Student: A phenylalanine sits amid the helices that this nanobody faces on its target, a pectinesterase inhibitor domain-containing protein from Fagales.

The target sequence is: MKFAAFLIVLVLLQQYSLKEVGADLISDTCGKTDRSYLCAKYLRMDPRGASARDAKGLTRVSYEFVLDSATGTLSRVKNLITGSNDPALKKYLNMCSNFYATIVSDKVPNALKNLDSNSYVTAASLMSDAMFEAQMCERSFSIGPDVRRSPLTDKNTMVINLSDIAMHLTTSLP

The starting nanobody is: QVQLVETGGGLVQPGGSLRLSCTASGFTLIYSVLTWYRQAPGKQRELVAVIAFASGRTNYTDSVRGRFTISRDNTKNMVYLQMNSLKPEDTAVYYCNVFTHKSWGQGTQVTVSS

Predicted starting complex, target first:
Amino acid sequence: MKFAAFLIVLVLLQQYSLKEVGADLISDTCGKTDRSYLCAKYLRMDPRGASARDAKGLTRVSYEFVLDSATGTLSRVKNLITGSNDPALKKYLNMCSNFYATIVSDKVPNALKNLDSNSYVTAASLMSDAMFEAQMCERSFSIGPDVRRSPLTDKNTMVINLSDIAMHLTTSLP
Amino acid sequence: QVQLVETGGGLVQPGGSLRLSCTASGFTLIYSVLTWYRQAPGKQRELVAVIAFASGRTNYTDSVRGRFTISRDNTKNMVYLQMNSLKPEDTAVYYCNVFTHKSWGQGTQVTVSS
């Protein structure tokens, strides 16, 4: 009798443990992506994430975070160009400046416009293009024979990861 | 679980053509940015071509621009690299990868030799 009651309690405890998932908007929304840990980590870093009211609002925060991160990266690229005496490195940094200008002035602004008008396929495609531009910046430093170590790897990785998260959040919207 | 498999390599004469394929399994390419790389013996792996799968946007390293074309097939979860006007310096093992995936496949050997 006591052994059977113990097994019933263990099964009920396992069932209750499974039901505790999904306690807040960030966790619930990110849980619908296959990026759930990284999605939640990044959205919790942005104060606007706490102010979002629904999944679409949280998705919009992810776009704004990409824009801010890309804007900061563009500023860093411009500063590195000014400070460099290395012609090959300057060439590659100028390529990055063009790629990031495209993110900041075209891809993310148009993605936000499409998100706001519920054009989710187009919005996700534009965030994929933002990821493309950041990846091109990172690869610029080894495109020719005068290879250089990228000074932007951490910043490019951030923009790539944020753009990827933004795409997956967009495709999860009803 | 996630794999990218390269096929289509072979031996061709200078000026010849080959079509490489990259097939994804365990995930869909719909929003991926996929890159073809190559590595010649004793050299570092270098970028060849890149495609944003959703939009179809492409870019190429300078040494292949105008000769190679990257394309996608949305229905087959595949990416292609059409290589025309092949030169001996195109000899390498060719790989496909997506940026967020850290492991490399076996690649496919391309040899351009008379």
């Amino acid at each position: 009798m006591k052994f059977a009651a113990f097994l019933i309690v263990l099964v009920l405890l396992q069932q209750y443990s499974l039901k505790e998932v999904g306690a807040d908007l960030i966790s619930d929304t990110c849980g619908k992506t296959d990026r759930s840990y990284l999605c939640a980590k990044y959205l919790r870093m942005d104060p606007r994430g706490a102010s979002a009211r629904d999944a679409k609002g949280l998705t919009r925060v992810s776009y704004e975070f990409v824009l801010d991160s890309a804007t900061g990266t563009l500023s860093r690229v411009k500063n590195l160009i000014t400070g460099s005496n290395d012609p090959a490195l300057k060439k590659y940094l100028n390529m990055c400046s063009n790629f990031y200008a495209t993110i900041v002035s075209d891809k993310v602004p148009n993605a936000l416009k499409n998100l706001d008008s519920n054009s989710y396929v187009t919005a996700a495609s534009l965030m994929s293009d933002a990821m493309f531009e950041a990846q091109m910046c990172e690869r610029s430093f080894s495109i020719g024979p005068d290879v250089r170590r990228s000074p932007l790897t951490d910043k490019n990785t951030m923009v790539i990861n944020l753009s990827d998260i933004a795409m997956h959040l967009t495709t999860s919207l009803p | 679980q996630v794999q990218l498999v390269e096929t289509g390599g072979g031996l061709v004469q200078p000026g010849g053509s080959l079509r490489l394929s990259c097939t994804a399994s365990g995930f869909t390419l719909i929003y991926s940015v996929l890159t073809w790389y190559r590595q010649a013996p004793g050299k570092q792996r270098e970028l060849v071509a890149v495609i944003a799968f959703a939009s179809g946007r492409t870019n190429y390293t300078d040494s292949v621009r105008g000769r190679f074309t990257i394309s996608r097939d949305n229905t087959k979860n595949m990416v292609y690299l059409q290589m025309n006007s092949l030169k001996p310096e195109d000899t390498a093992v060719y790989y496909c990868n997506v940026f967020t995936h850290k492991s490399w496949g076996q690649g496919t050997q391309v040899t351009v030799s008379s």

How should I read the swaps?

Tutor: Every structure, and every gain, loss or lack of change in binding, is a computed estimate rather than a measurement. Each step is compared with the parent, the best design so far. Swaps are always in the nanobody, and numbering runs sequentially along each chain.

Student: What does V to S at position 50, in CDR2, do?

Tutor: It is predicted to weaken binding. Valine rests against the target's F132 and M136, which serine only grazes, and binder T61 loses its hydrogen bond to the backbone of target I143. A small polar group probably covers this greasy patch poorly. Valine stays.

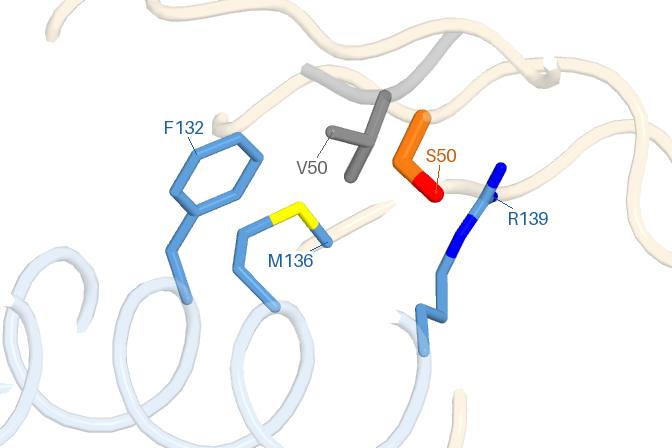
V to S at position 50, with the old side chain gray, the new one orange, and target F132, M136 and R139 blue. Only one of the repeated predictions is pictured each time, with dashes for its possible hydrogen bonds; the text goes by what most predictions agree on, which may be fewer bonds.

Student: And V to Y at position 33 with T to L at position 58?

Tutor: Predicted binding weakens sharply, so both are dropped. In CDR1, V33 nestles against target M131, F132 and Q135, while CDR2's T58 only skims F132. The variant has no reliable placement. Tyrosine may be too bulky, but the swaps cannot be judged separately.

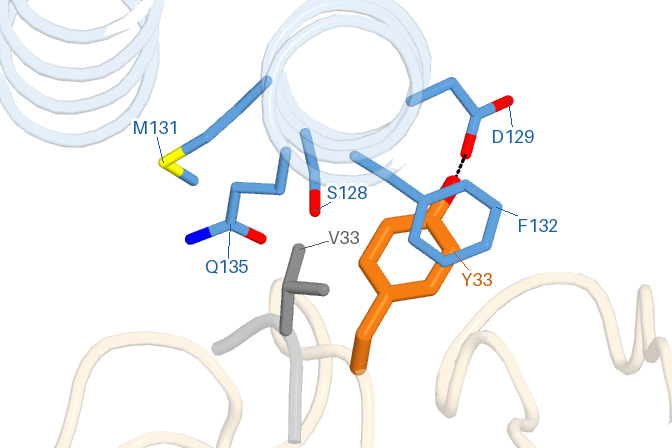
V to Y at position 33, near target M131, F132 and Q135.

Student: What about S to A at position 55?

Tutor: That is predicted to weaken binding greatly, and the parent stands. This CDR2 serine hydrogen-bonds to target D129. Alanine lacks the hydroxyl, suggesting that the bond matters in this parent, though the variant's own contacts are uncertain.

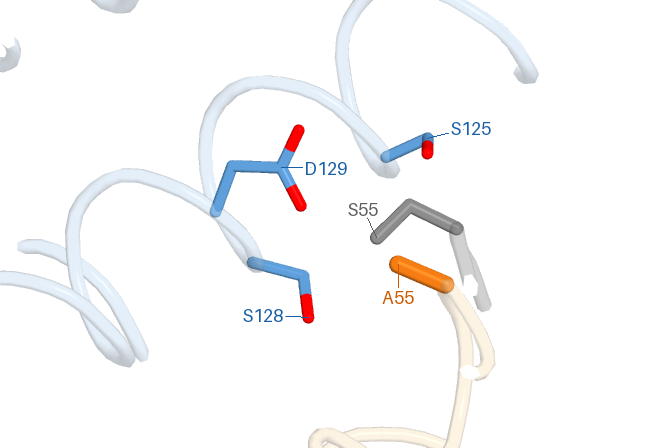
S to A at position 55, beside target S125, S128 and D129.

Student: How does Y to D at position 31 fare?

Tutor: Much weaker binding is predicted, so tyrosine remains. Its ring reaches from CDR1 across target A124, M167 and T171. No dependable complex emerges with aspartate, whose short, charged side chain probably suits that largely nonpolar surface poorly.

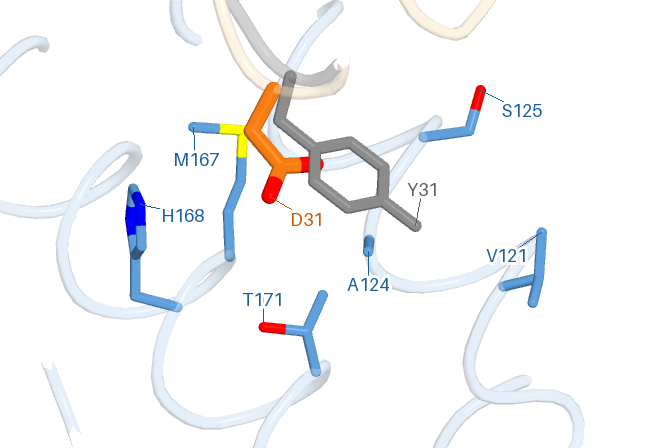
Y to D at position 31, laid onto the parent's pose near target A124, M167 and T171.

Student: Suppose we take V to R at position 33 and A to V at position 52?

Tutor: The pair is predicted to weaken binding severely and is discarded. Binder V33 and A52 both touch target F132. Burying a charge or crowding that ring could be responsible, but the modelled complex is too uncertain to say.

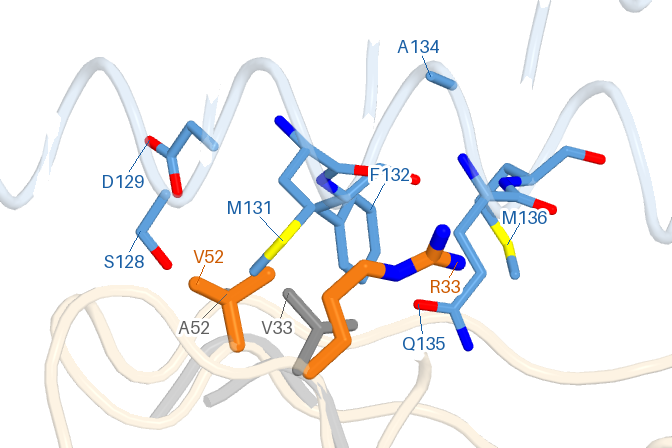
V to R at position 33 and A to V at position 52, overlaid on the parent's pose by target M131, F132 and Q135.

Student: What of Y to W at position 31, I to F at position 51, A to S at position 52 and S to V at position 55?

Tutor: Together they greatly weaken predicted binding, and none is kept. The new contacts are unresolved. Valine cannot make S55's hydrogen bond to target D129, a plausible cost. Yet the ring facing target M167 also grows, as do the side chains at 51 and 52 near target F132.

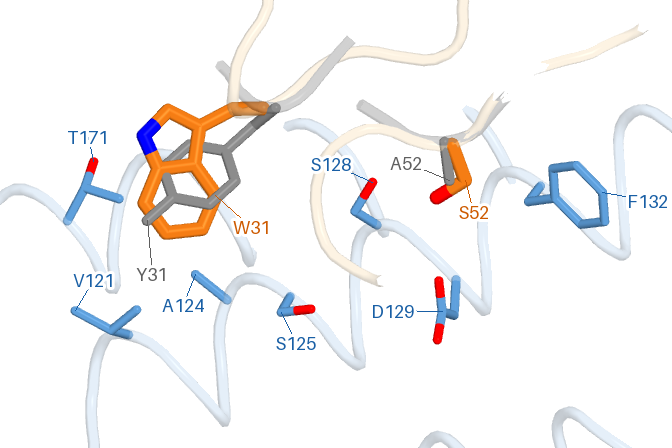
Y to W at position 31 and A to S at position 52, on the parent's pose with target A124, F132 and T171.

Student: And V to Y at position 50?

Tutor: Binding is expected to weaken markedly, so valine stays again. Its fit against target F132 and M136 gives way to no trustworthy arrangement. Considering serine too, I infer that this spot favors a medium-sized hydrophobic group.

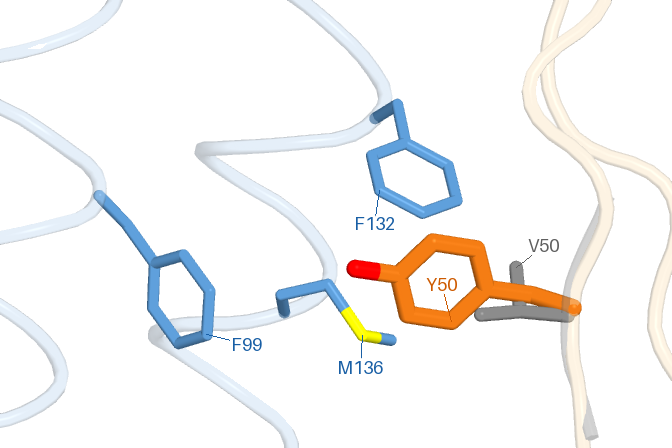
V to Y at position 50, placed on the parent's pose beside target F99, F132 and M136.

Student: What happens with S to R at position 32?

Tutor: This swap is predicted to strengthen binding, and it makes the new parent. The CDR1 serine only brushes target S128, whereas arginine also reaches lightly to D34, M167 and H168. Attraction to the acidic D34 may help, though such faint contacts do not fully explain the gain.

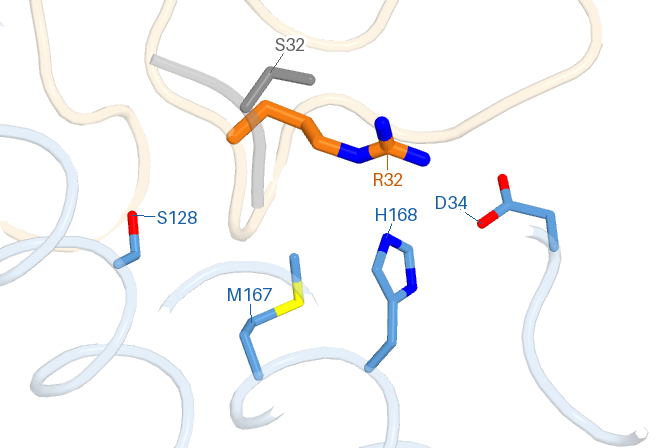
S to R at position 32, with target D34, S128, M167 and H168.

Student: How about Y to E at position 31, R to P at position 32, S to N at position 55 and N to F at position 59?

Tutor: They are predicted to weaken binding heavily, leaving the parent unchanged. There, Y31 now also meets target V121 and S125, its backbone hydrogen-bonds to S128, and binder N59 leans on target M136. The variant cannot be placed with confidence. Glutamate removes the ring, proline may distort CDR1, and the other swaps may disturb contacts with target D129 and M136.

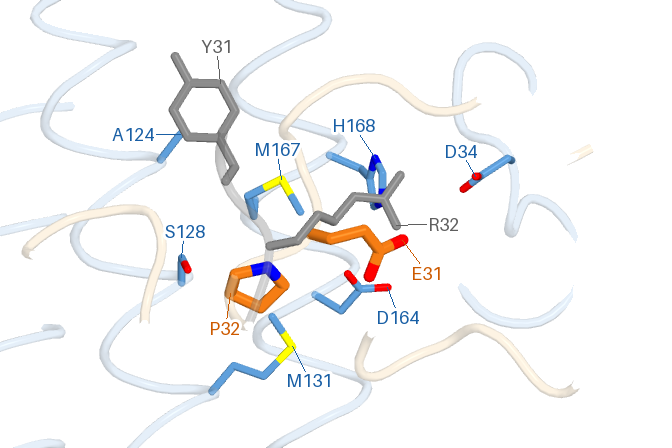
Y to E at position 31 and R to P at position 32, on the parent's pose near target D34, A124 and M167.

Student: And Y to N at position 31, V to M at position 33, N to S at position 59 and T to V at position 100?

Tutor: Computed binding is far weaker, so the set is dropped. Besides losing the ring at 31, it alters residues that meet target F132, M136 and, for T100 in CDR3, R35. Ring loss is a reasonable suspect, but there is no credible structure to check.

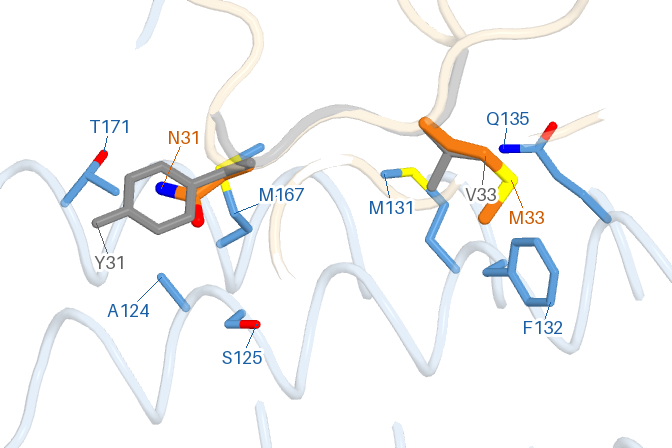
Y to N at position 31 and V to M at position 33, overlaid on the parent's pose by target A124, F132 and M167.

Student: What follows from Y to W at position 31, R to Y at position 32, A to P at position 52 and T to I at position 100?

Tutor: This step is predicted to weaken binding substantially, and the parent holds. How the variant sits is unclear. Adjacent large rings might crowd the surface around target M167, or proline might bend CDR2 beside target F132.

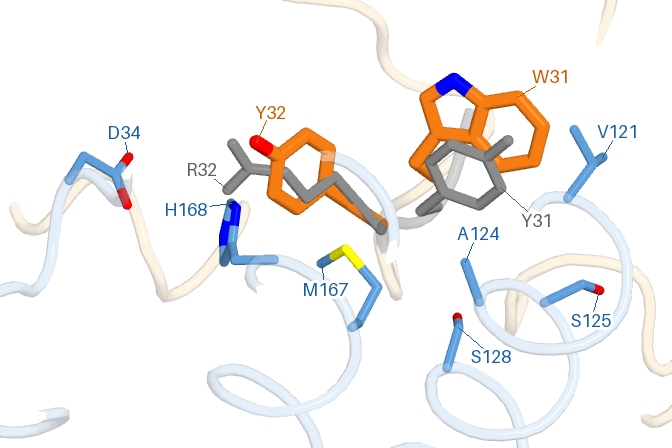
Y to W at position 31 and R to Y at position 32, on the parent's pose with target D34, S128 and M167.

Student: What about S to Y at position 55 with R to K at position 57?

Tutor: Expected binding weakens steeply, and neither carries forward. Binder S55 bonds to target D129, while R57 lies against F132 and forms a salt bridge with E133. The replacements have no settled contacts. Tyrosine may not fit, and lysine keeps the charge but lacks arginine's flat end, which suits aromatic neighbors.

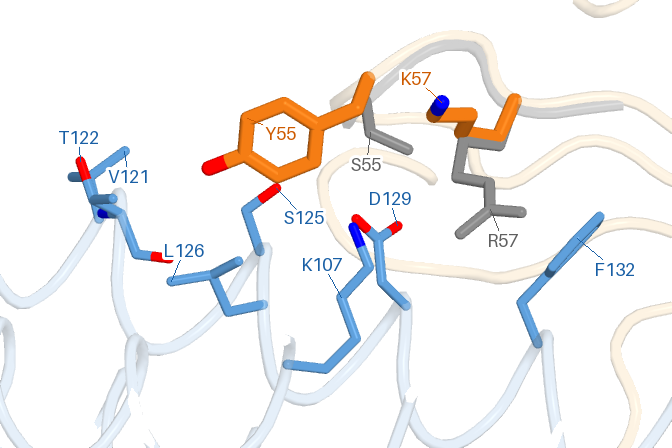
R to K at position 57 and S to Y at position 55, laid onto the parent's pose near target K107, D129 and F132.

Student: And V to I at position 33 with F to A at position 53?

Tutor: These are predicted to strengthen binding, and both join the parent. Isoleucine keeps contact with target M131 and F132, though not Q135. In CDR2, F53 has no steady partner, whereas A53 meets target S125 and its backbone hydrogen-bonds to D129. Removing the ring may let the loop settle closer, but neither swap is tested alone. Elsewhere, binder I30 gains contact with target V121, Y37 loses its bond to target R139, and R32 comes near the like-charged target R35.

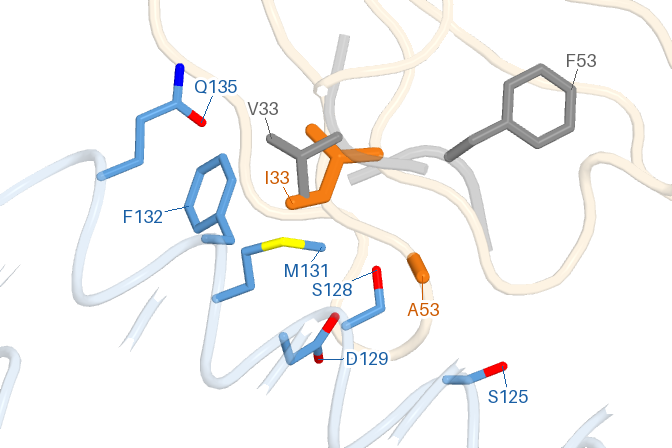
V to I at position 33 and F to A at position 53, with target S125, D129, M131 and F132.

Student: What of Y to F at position 31, A to S at position 52, F to L at position 99 and H to S at position 101?

Tutor: Predicted binding strengthens, making this the parent. F31 keeps tyrosine's contacts and adds target V121, so the hydroxyl seems dispensable. S52 still touches target F132, L99 in CDR3 retains target M131 and Q135, and position 101 has no steady contact either way. Binder R32 leaves target R35 and M167 for a salt bridge with D34, and the backbone of framework L47 bonds to target R139. Those shifts may explain the gain, which belongs to the whole set.

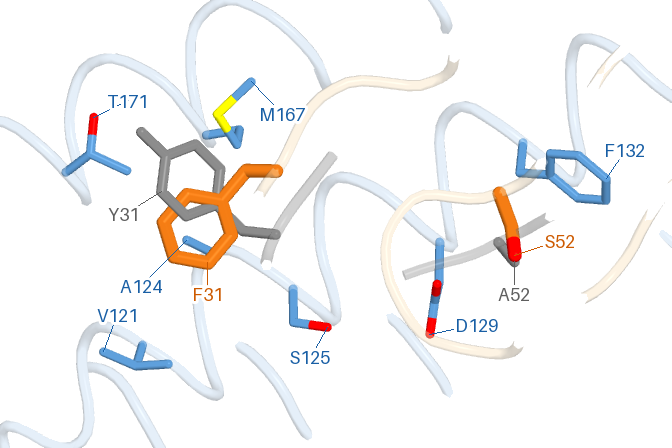
Y to F at position 31 and A to S at position 52, beside target V121, A124, F132 and M167.

Student: How does R to D at position 57 fare?

Tutor: It is predicted to weaken binding greatly, so arginine stays. Aspartate still touches target F132, but the salt bridge with E133 becomes a meeting of negative charges, which probably repel. Binder R32 also loses its bridge to target D34.

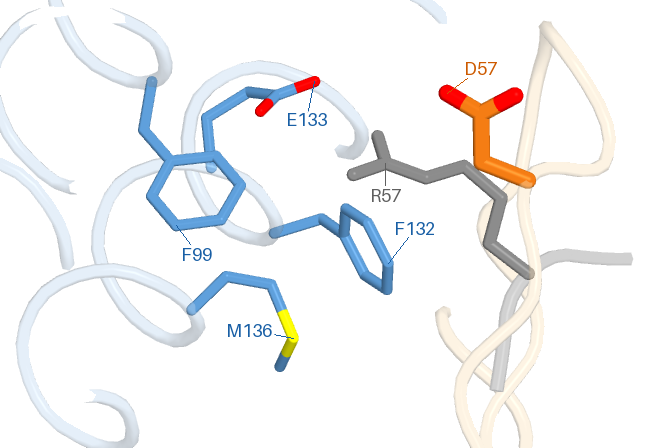
R to D at position 57, near target F132, E133 and M136.

Student: Which design comes out best overall?

Tutor: The current parent, with far stronger predicted binding than the start and a confidently modelled interface.

Its sequence is: QVQLVETGGGLVQPGGSLRLSCTASGFTLIFRILTWYRQAPGKQRELVAVISAASGRTNYTDSVRGRFTISRDNTKNMVYLQMNSLKPEDTAVYYCNVLTSKSWGQGTQVTVSS

It carries the new residues F31, R32, I33, S52, A53, L99 and S101.

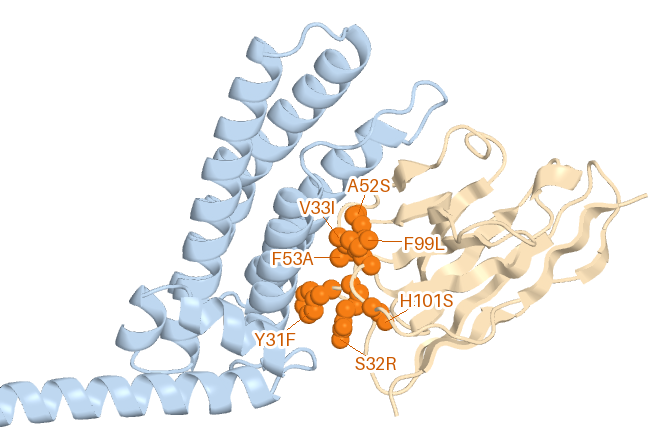
The whole final complex, with the target pale blue, the binder pale orange and side chains that differ from the start as orange spheres.

Student: So what does this target want from a binder?

Tutor: The predictions favor medium-sized hydrophobic side chains at binder positions 33, 50 and 99, covering target M131, F132 and M136, with a small residue at 52. They favor phenylalanine or tyrosine at 31, against target A124, M167 and T171, and arginines at 32 and 57, paired with target D34 and E133. Polar groups complete the modelled interface: binder N59 and T61 bond to target R139, and T100 to target D164.

They also favor keeping serine at 55, although its bond to target D129 is not evident in the final complex. They argue against aspartate at 31 or 57 and serine or tyrosine at 50. Long or bulky residues at 33, tryptophan at 31 and loop prolines look risky too, but that evidence comes only from combined swaps.